The target is a Rap1a immunity protein domain-containing protein from Sphingopyxis, possibly just one domain of it. Its site combines several helices with the loop leading into one of them, and the binder is a nanobody.

Target sequence: MSVAAFLARAASVERLGPLALATPQGHRLKSEVIAAGKRYKARIDAQRKAGRKTTSCPPETGTLTPDQWLAHLRSYPAAARRSVSINTAFDALMKKRYPCPA

Starting nanobody: QVQLVETGGGLVQPGGSLRLSCTASGFTPDDYTDHWVRQAPGKGLEWLSSISSDDGSTSYADSVKGRFTISRDNAKNTLYLQMNSLQPDDTAVYFCARVTIHVLGSLDAYWGQGTQVTVSS

The predicted pose of the binder on its target:
């Protein structure tokens, strides 16, 4: 799912704002963000298994709010949102929040 | 046992003010965002405001900006919503919610039972 598609679905459950992820109307959006997190974890685990430096260093208890996630997606210029996947956006957010030590 | 409990609802005249409270108990000390949400009769849920446990940053829906203020007292583990300039279309059940996205692939959402606010002359 692209950033644009995620934001379009979030807008379609009007008046829920950041809580769209926590309601039955937003169950697809909840599943997509959970899947993005699971794919991110798999990428980090694969990098470690290959003996490579990971692209970011998350704690096991790392957290986001729905509004932090949506604000990150909205930070992409509108023209770019169709070409960026939520998986790419999630990885970029993790690199910003959890940089690895030098 | 985790629990969110709203209090402070009631009947108020148009133009009046009311403060809602949401007391949290049984939660572990994780990062979270607390939210206020309402549901008017026969309508869907409407998000109103959020406050982050991380840095205390706040956000508001356009429909309530300038009239409602979210705040938090960490010592009392209590979330507040100060509502001013209330009008009849603010009549709703008001809920607090706590939501966390876990970056390794899960999401937690907890809801209170709600408190009724009625704005009528």
């Amino acid at each position: 799912m692209s950033v644009a598609a995620f934001l379009a679905r979030a807008a379609s459950v009007e008046r829920l704002g950041p809580l769209a992820l926590a309601t039955p109307q937003g169950h697809r959006l909840k599943s997509e963000v959970i899947a993005a997190g699971k794919r991110y974890k798999a990428r980090i685990d694969a990098q470690r298994k290959a003996g490579r430096k990971t692209t970011s260093c998350p704690p096991e208890t790392g957290t986001l709010t729905p509004d932090q996630w949506l604000a990150h997606l909205r930070s992409y210029p509108a023209a770019a949102r169709r070409s960026v996947s939520i998986n790419t956006a999630f990885d970029a957010l993790m690199k910003k929040r959890y940089p690895c030590p030098a | 046992q985790v629990q969110l409990v709203e209090t402070g609802g009631g009947l108020v005249q148009p133009g009046g003010s009311l403060r809602l409270s949401c007391t949290a108990s049984g939660f572990t000390p994780d990062d979270y965002t607390d939210h206020w949400v309402r549901q008017a009769p026969g309508k869907g849920l409407e998000w109103l405001s959020s406050i982050s446990s991380d840095d205390g940053s706040t956000s508001y829906a356009d429909s309530v900006k300038g009239r409602f203020t979210i705040s938090r007292d960490n010592a009392k583990n209590t979330l507040y919503l100060q509502m001013n300039s209330l009008q009849p279309d603010d009549t709703a059940v008001y809920f607090c919610a706590r939501v966390t996205i876990h970056v390794l692939g899960s999401l937690d959402a907890y809801w209170g039972q709600g408190t009724q606010v009625t704005v009528s002359s």

All structures and binding outcomes here are computed predictions, not laboratory measurements. Residues are numbered sequentially along each chain, not by antibody convention.

At the start, the nanobody's third binding loop, CDR3, lies along the target loop, with binder Ile101 and Val103 forming backbone hydrogen bonds to target Leu64 and Gly62. CDR1 reaches target Thr63, while framework residues cover target Pro18 and Leu19. Each variant is made from and compared with the reference, the best design so far.

## Variant 1: T33H+G105F+S106M

Binder Thr33 grazes target Thr65 and Asp67, while Gly105 and Ser106 skim the helix around target Ile34. With all three enlarged, computed binding goes down sharply. The variant cannot be placed reliably on the target. Crowding against the helix is plausible, but no single swap can be blamed.

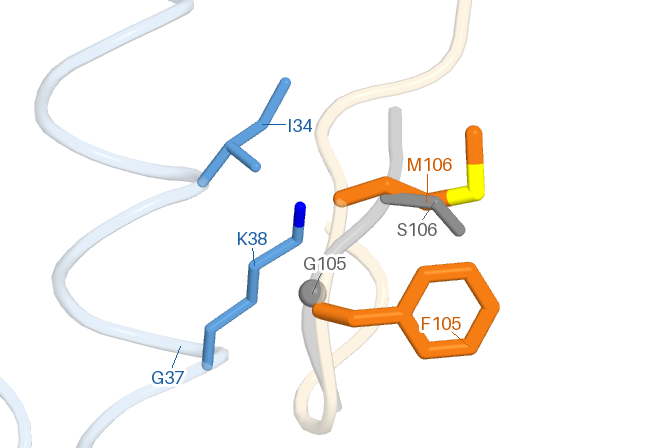
G105F+S106M near target Ile34, Gly37 and Lys38, with old side chains gray, new ones orange and target residues blue. In every panel, a dashed line is a polar contact in that particular model; the description keeps to bonds found in a majority of the models.

## Variant 2: T100L+V103N+G105S

Binder Thr100 rests on target Thr63, Gly105 borders the helix, and Val103 nestles among target Leu64, Phe90, Met94 and Tyr98. The variant ranks far worse, and its position is uncertain. Burying a polar asparagine among hydrophobic groups may be costly, though the other swaps could contribute.

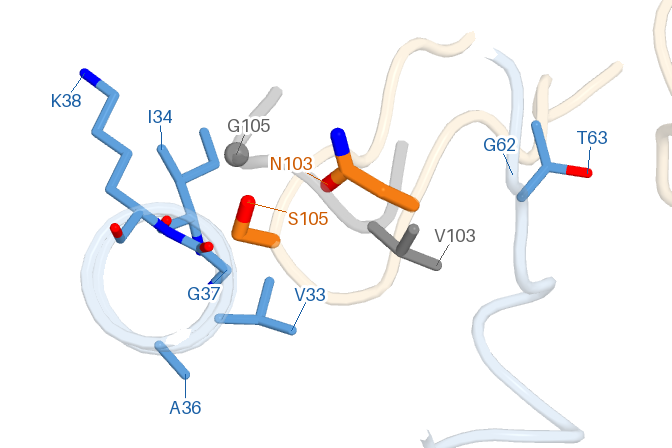
V103N+G105S overlaid on the reference pose, near target Ile34, Gly37, Gly62 and Thr63.

## Variant 3: V103Y

Here only binder Val103 changes, in its hydrophobic niche beside target Gly62. Tyrosine is predicted to be severely damaging. No dependable binding arrangement emerges, which suggests that the ring is too large or its hydroxyl too polar for this spot.

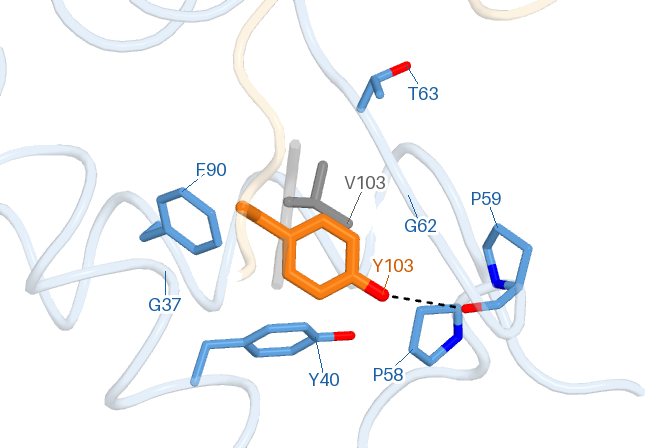
V103Y with target Tyr40, Pro58, Pro59, Gly62 and Phe90.

## Variant 4: S50F+T100M+V103Q

Binder Ser50, which brushes target Pro18, changes along with Thr100 and Val103 on the target loop. Predicted binding is much weaker, leaving no trustworthy contacts to inspect. Another polar side chain at 103 is a likely cause, but it is not tested alone.

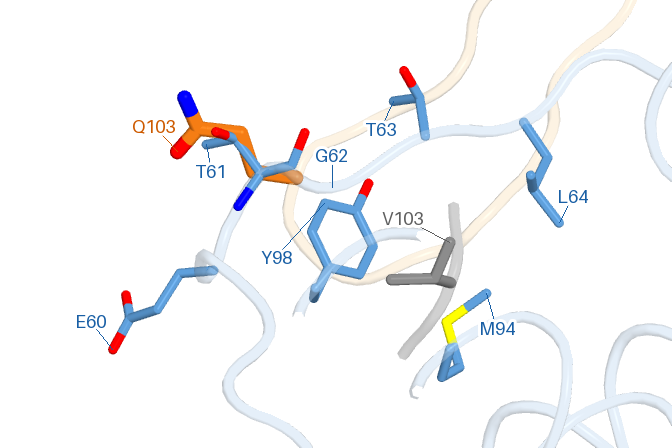
V103Q overlaid on the reference pose, near target Gly62, Leu64, Met94 and Tyr98.

## Variant 5: D31N+T33Q+S57T

Binder Asp31 hydrogen-bonds to target Thr63, Thr33 only just reaches target Thr65 and Asp67, and Ser57 has no consistent partner. Computed binding goes up, and this becomes the reference.

Asn31 keeps the bond to target Thr63, and Thr57 still makes no steady contact. Gln33 now lies against target Thr65, Pro66 and Asp67 and hydrogen-bonds to the aspartate. Glutamine's longer reach is the most visible explanation, although removing the charge at 31 could also help.

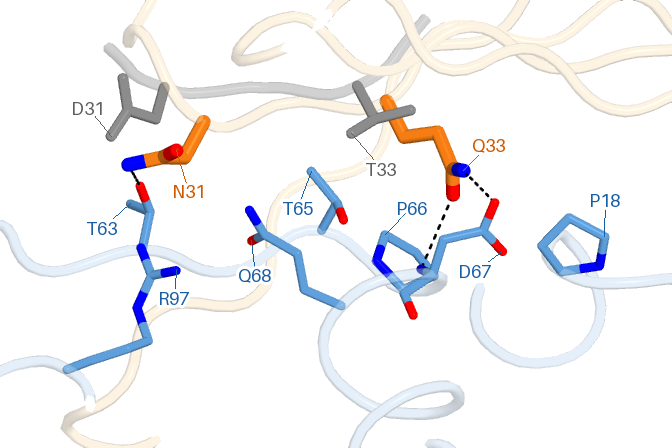
D31N+T33Q with target Thr63, Thr65, Pro66 and Asp67.

## Variant 6: T100I+H102Q+G105Y

Binder Thr100 leans on target Thr63, while His102 and Gly105 make glancing contact with the target's loop and helix, respectively. The combination ranks worse.

Ile100 and Gln102 behave like their predecessors, and Tyr105 meets target Lys41 and hydrogen-bonds to target Glu60. Despite further gains elsewhere, binder Ile101 and Val103 lose their packing against target Trp69 and Tyr98. The new contacts may come at the price of reseating CDR3.

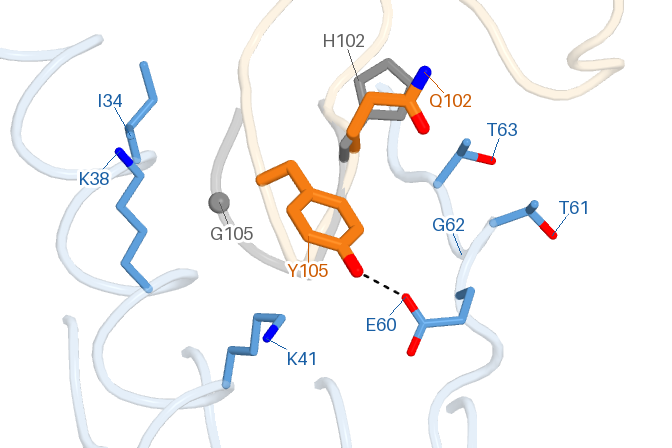
H102Q+G105Y with target Lys41, Glu60, Gly62 and Thr63.

## Variant 7: L107K

Binder Leu107 lies against target Lys30 and Ile34. With lysine there, predicted binding is far weaker and the complex has no reliable geometry. A positive charge probably suits neither the hydrophobic isoleucine nor the target's own lysine.

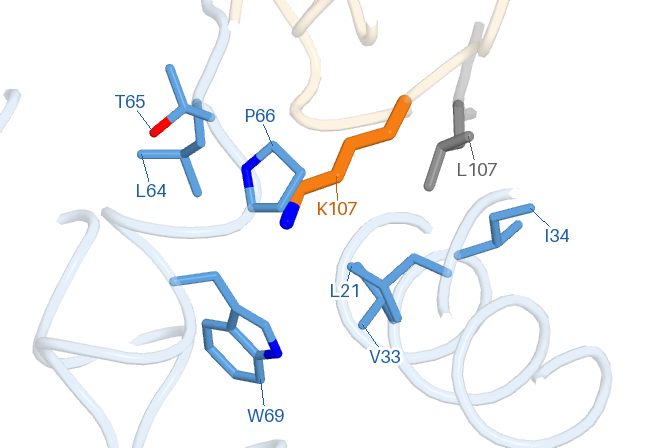
L107K overlaid on the reference pose, near target Leu21, Val33 and Ile34.

## Variant 8: D54E

In CDR2, binder Asp54 hydrogen-bonds to target Gln68. The swap is predicted to be advantageous and is carried forward.

Glu54 keeps that bond and adds a salt bridge to target Arg97, and binder Asn31 now also bonds to target Gln68. One extra methylene apparently brings the same negative charge within reach of the arginine. Because the swap comes alone, the gain can be assigned to it.

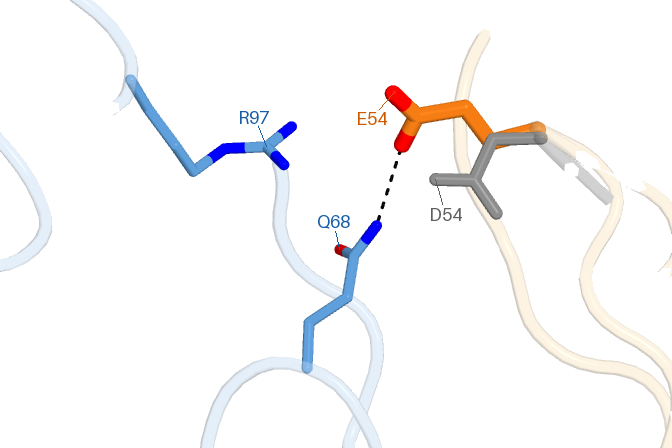
D54E with target Gln68 and Arg97.

## Variant 9: N31T+Q33Y+L107I

Binder Asn31 bonds to target Thr63 and Gln68, Gln33 bonds to target Asp67, and Leu107 touches target Leu21, Lys30 and Ile34. Computed binding goes down.

Thr31 retains its partners, and Ile107 trades target Leu21 for Val33. Tyr33 still touches target Asp67 but no longer hydrogen-bonds to it, and binder Trp47 loses a backbone bond to target Arg15. Those missing bonds may explain the decline.

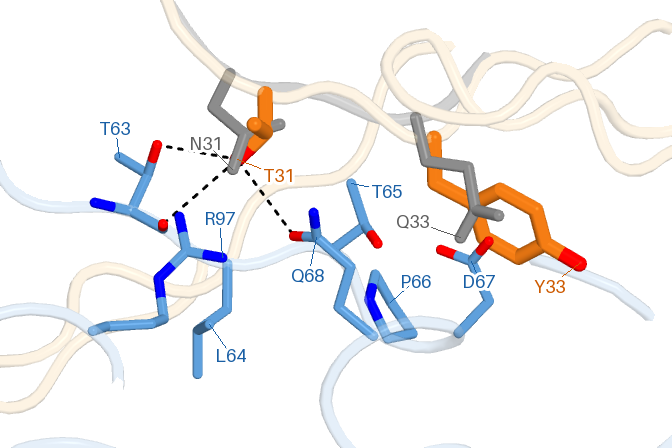
N31T+Q33Y with target Thr63, Thr65, Asp67 and Gln68.

## Variant 10: Y32F

Binder Tyr32 has only marginal contact with target Thr65. The swap is predicted to be tolerated, with essentially no change, so the reference keeps tyrosine. Phe32 is just as peripheral, suggesting that the hydroxyl contributes little.

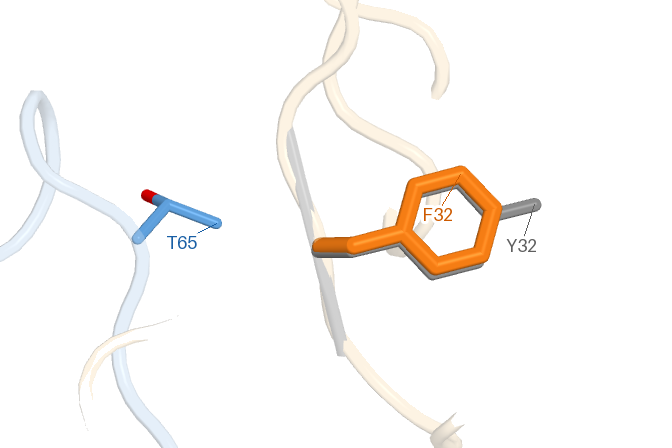
Y32F beside target Thr65.

## Variant 11: Q33S+S50W+L104N

Binder Gln33 bonds to target Asp67, Ser50 skirts target Pro18, and Leu104 sits against target Tyr40, Lys41, Pro58 and Glu60. This variant ranks worse.

Trp50 reaches target Asp67, but the short Ser33 loses the hydrogen bonds there, and Asn104 holds only target Lys41. The tryptophan probably cannot make up for thinner contact at both other positions.

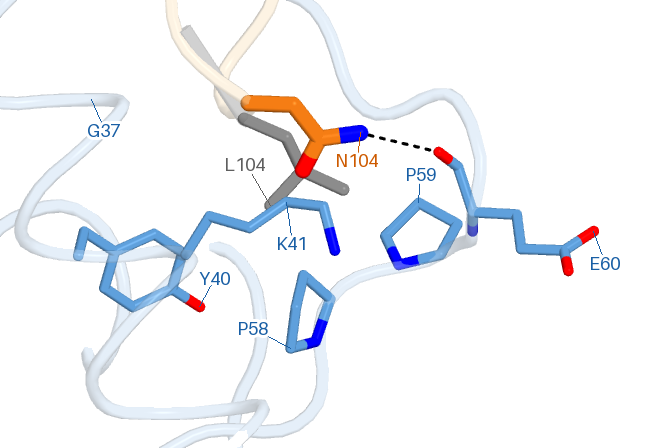
L104N with target Tyr40, Lys41, Pro58 and Glu60.

## Variant 12: V103H

Binder Val103 occupies the niche formed by target Leu64, Phe90, Met94 and Tyr98. Histidine sends computed binding steeply down.

His103 keeps the backbone pairing and adds hydrogen bonds to the backbone of target Pro59 and Gly62. However, it leaves target Leu64, Phe90 and Tyr98, while binder Leu104 loses target Pro58 and Glu60. Extra polar bonds seem a poor exchange for that packing.

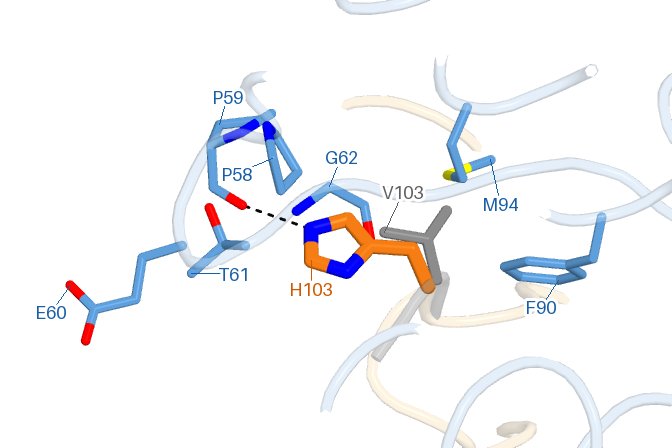
V103H with target Pro58, Pro59, Gly62 and Met94.

## Variant 13: Y32F+L104Y

Binder Tyr32 grazes target Thr65, and Leu104 contacts target Tyr40, Lys41, Pro58 and Glu60. Predicted binding is stronger, and both swaps enter the reference.

Since Y32F alone changes little, L104Y probably supplies the gain. Tyr104 lies against target Tyr40, Lys41 and Pro58, surfaces that could suit a broad aromatic ring. It gains no new partner, however, so the contacts alone do not explain the improvement.

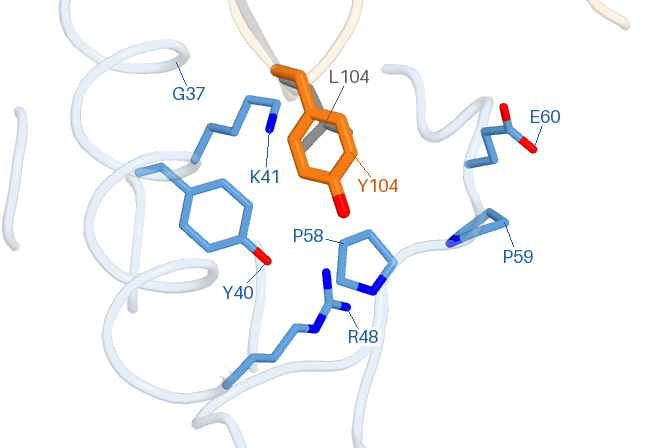
L104Y with target Tyr40, Lys41 and Pro58.

## Variant 14: G105Q

Binder Gly105 lightly touches target Ile34, Gly37 and Lys38. Glutamine is predicted to be damaging. It makes little contact itself, and its neighbors actually gain some, so the cause is unclear. Glycine may allow a loop shape or a close approach that side chains hinder.

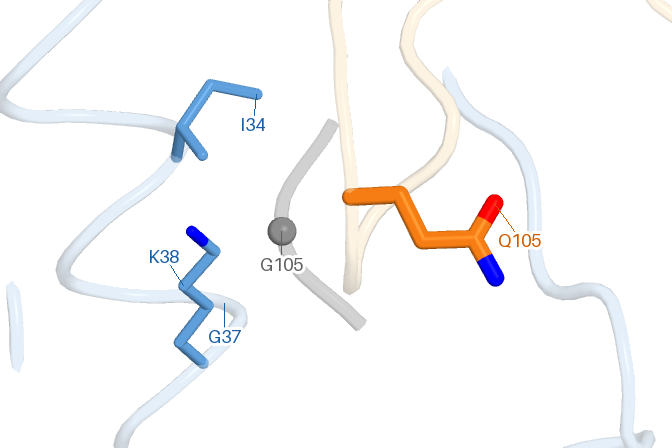
G105Q with target Ile34, Gly37 and Lys38.

## Variant 15: P29E+S52G+A109L

Binder Pro29 rests on target Thr63, Ser52 has no lasting contact, and Ala109 scarcely reaches target Ala22. The variant ranks better and becomes the reference.

Glu29 stays on target Thr63, Gly52 remains without a partner, and Leu109 now packs against target Leu21. That hydrophobic pairing is a plausible source of the gain, though the other swaps could help by changing loop flexibility.

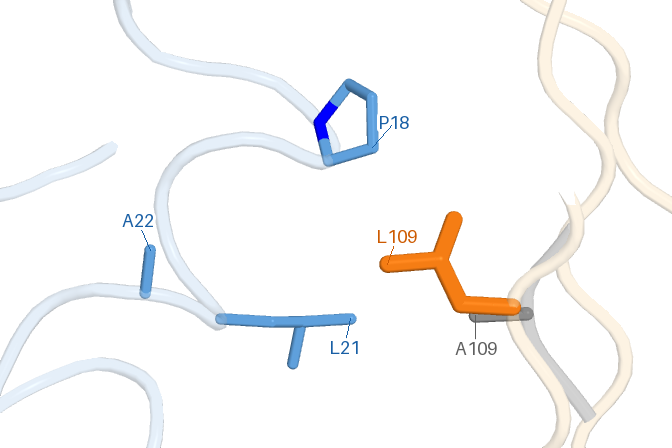
A109L with target Pro18, Leu21 and Ala22.

## Variant 16: H35M+H102S+V103L

Binder His35 sits on target Pro18, His102 brushes the target loop, and Val103 contacts target Gly62, Thr63, Leu64 and Met94. Predicted binding is weaker, so the reference stands.

Met35 and Ser102 keep similar contacts, while Leu103 preserves the backbone bond and adds target Pro59 and Tyr98. Nothing in these contacts accounts for the decline, and the swaps' effects cannot be separated.

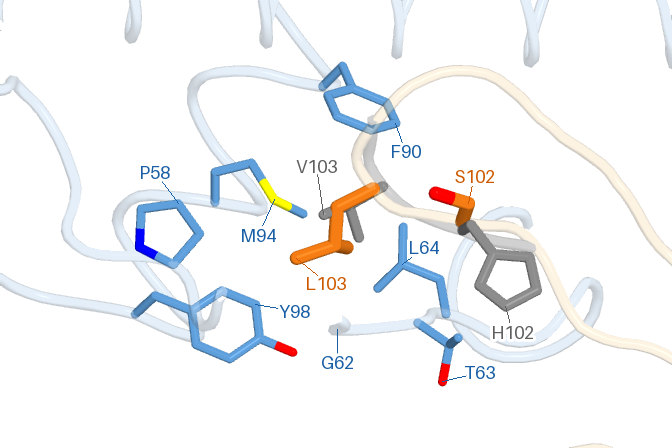
H102S+V103L with target Gly62, Thr63, Leu64, Met94 and Tyr98.

## The resulting design

Variant 15 is the best overall and ranks far better than the start. It carries P29E+D31N+Y32F+T33Q+S52G+D54E+S57T+L104Y+A109L, and its interface is predicted with confidence.

Final sequence: QVQLVETGGGLVQPGGSLRLSCTASGFTEDNFQDHWVRQAPGKGLEWLSSIGSEDGTTSYADSVKGRFTISRDNAKNTLYLQMNSLQPDDTAVYFCARVTIHVYGSLDLYWGQGTQVTVSS

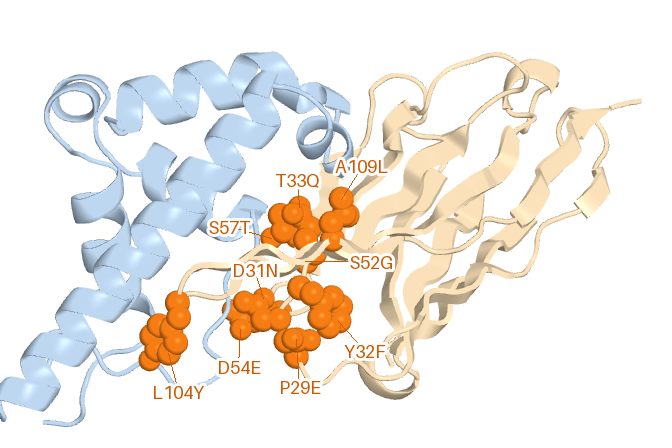
The final complex, with the target pale blue, the binder pale orange and side chains that differ from the start as orange spheres.

The predictions favor a binder whose CDR3 pairs backbone to backbone with target Gly62 and Leu64, through a compact, hydrophobic Val103 and its neighbor Ile101. Around this core, they favor an aromatic residue at 104 against target Tyr40, Lys41 and Pro58, glycine at 105, and leucine at 107 against target Ile34. Leucine at 109 probably helps at target Leu21. Hydrophobic framework residues cover target Pro18 and Leu19, although no variant tests them.

On the polar side, the predictions favor side chains long enough to reach their partners: glutamate at 54 for target Gln68 and Arg97, and probably glutamine at 33 for target Asp67. Binder Asn31 adds hydrogen bonds to target Thr63 and Gln68. The changes to avoid are rings or polar groups at 103, a positive charge at 107, added bulk at 105, and new hydrogen bonds gained at the expense of CDR3's hydrophobic packing.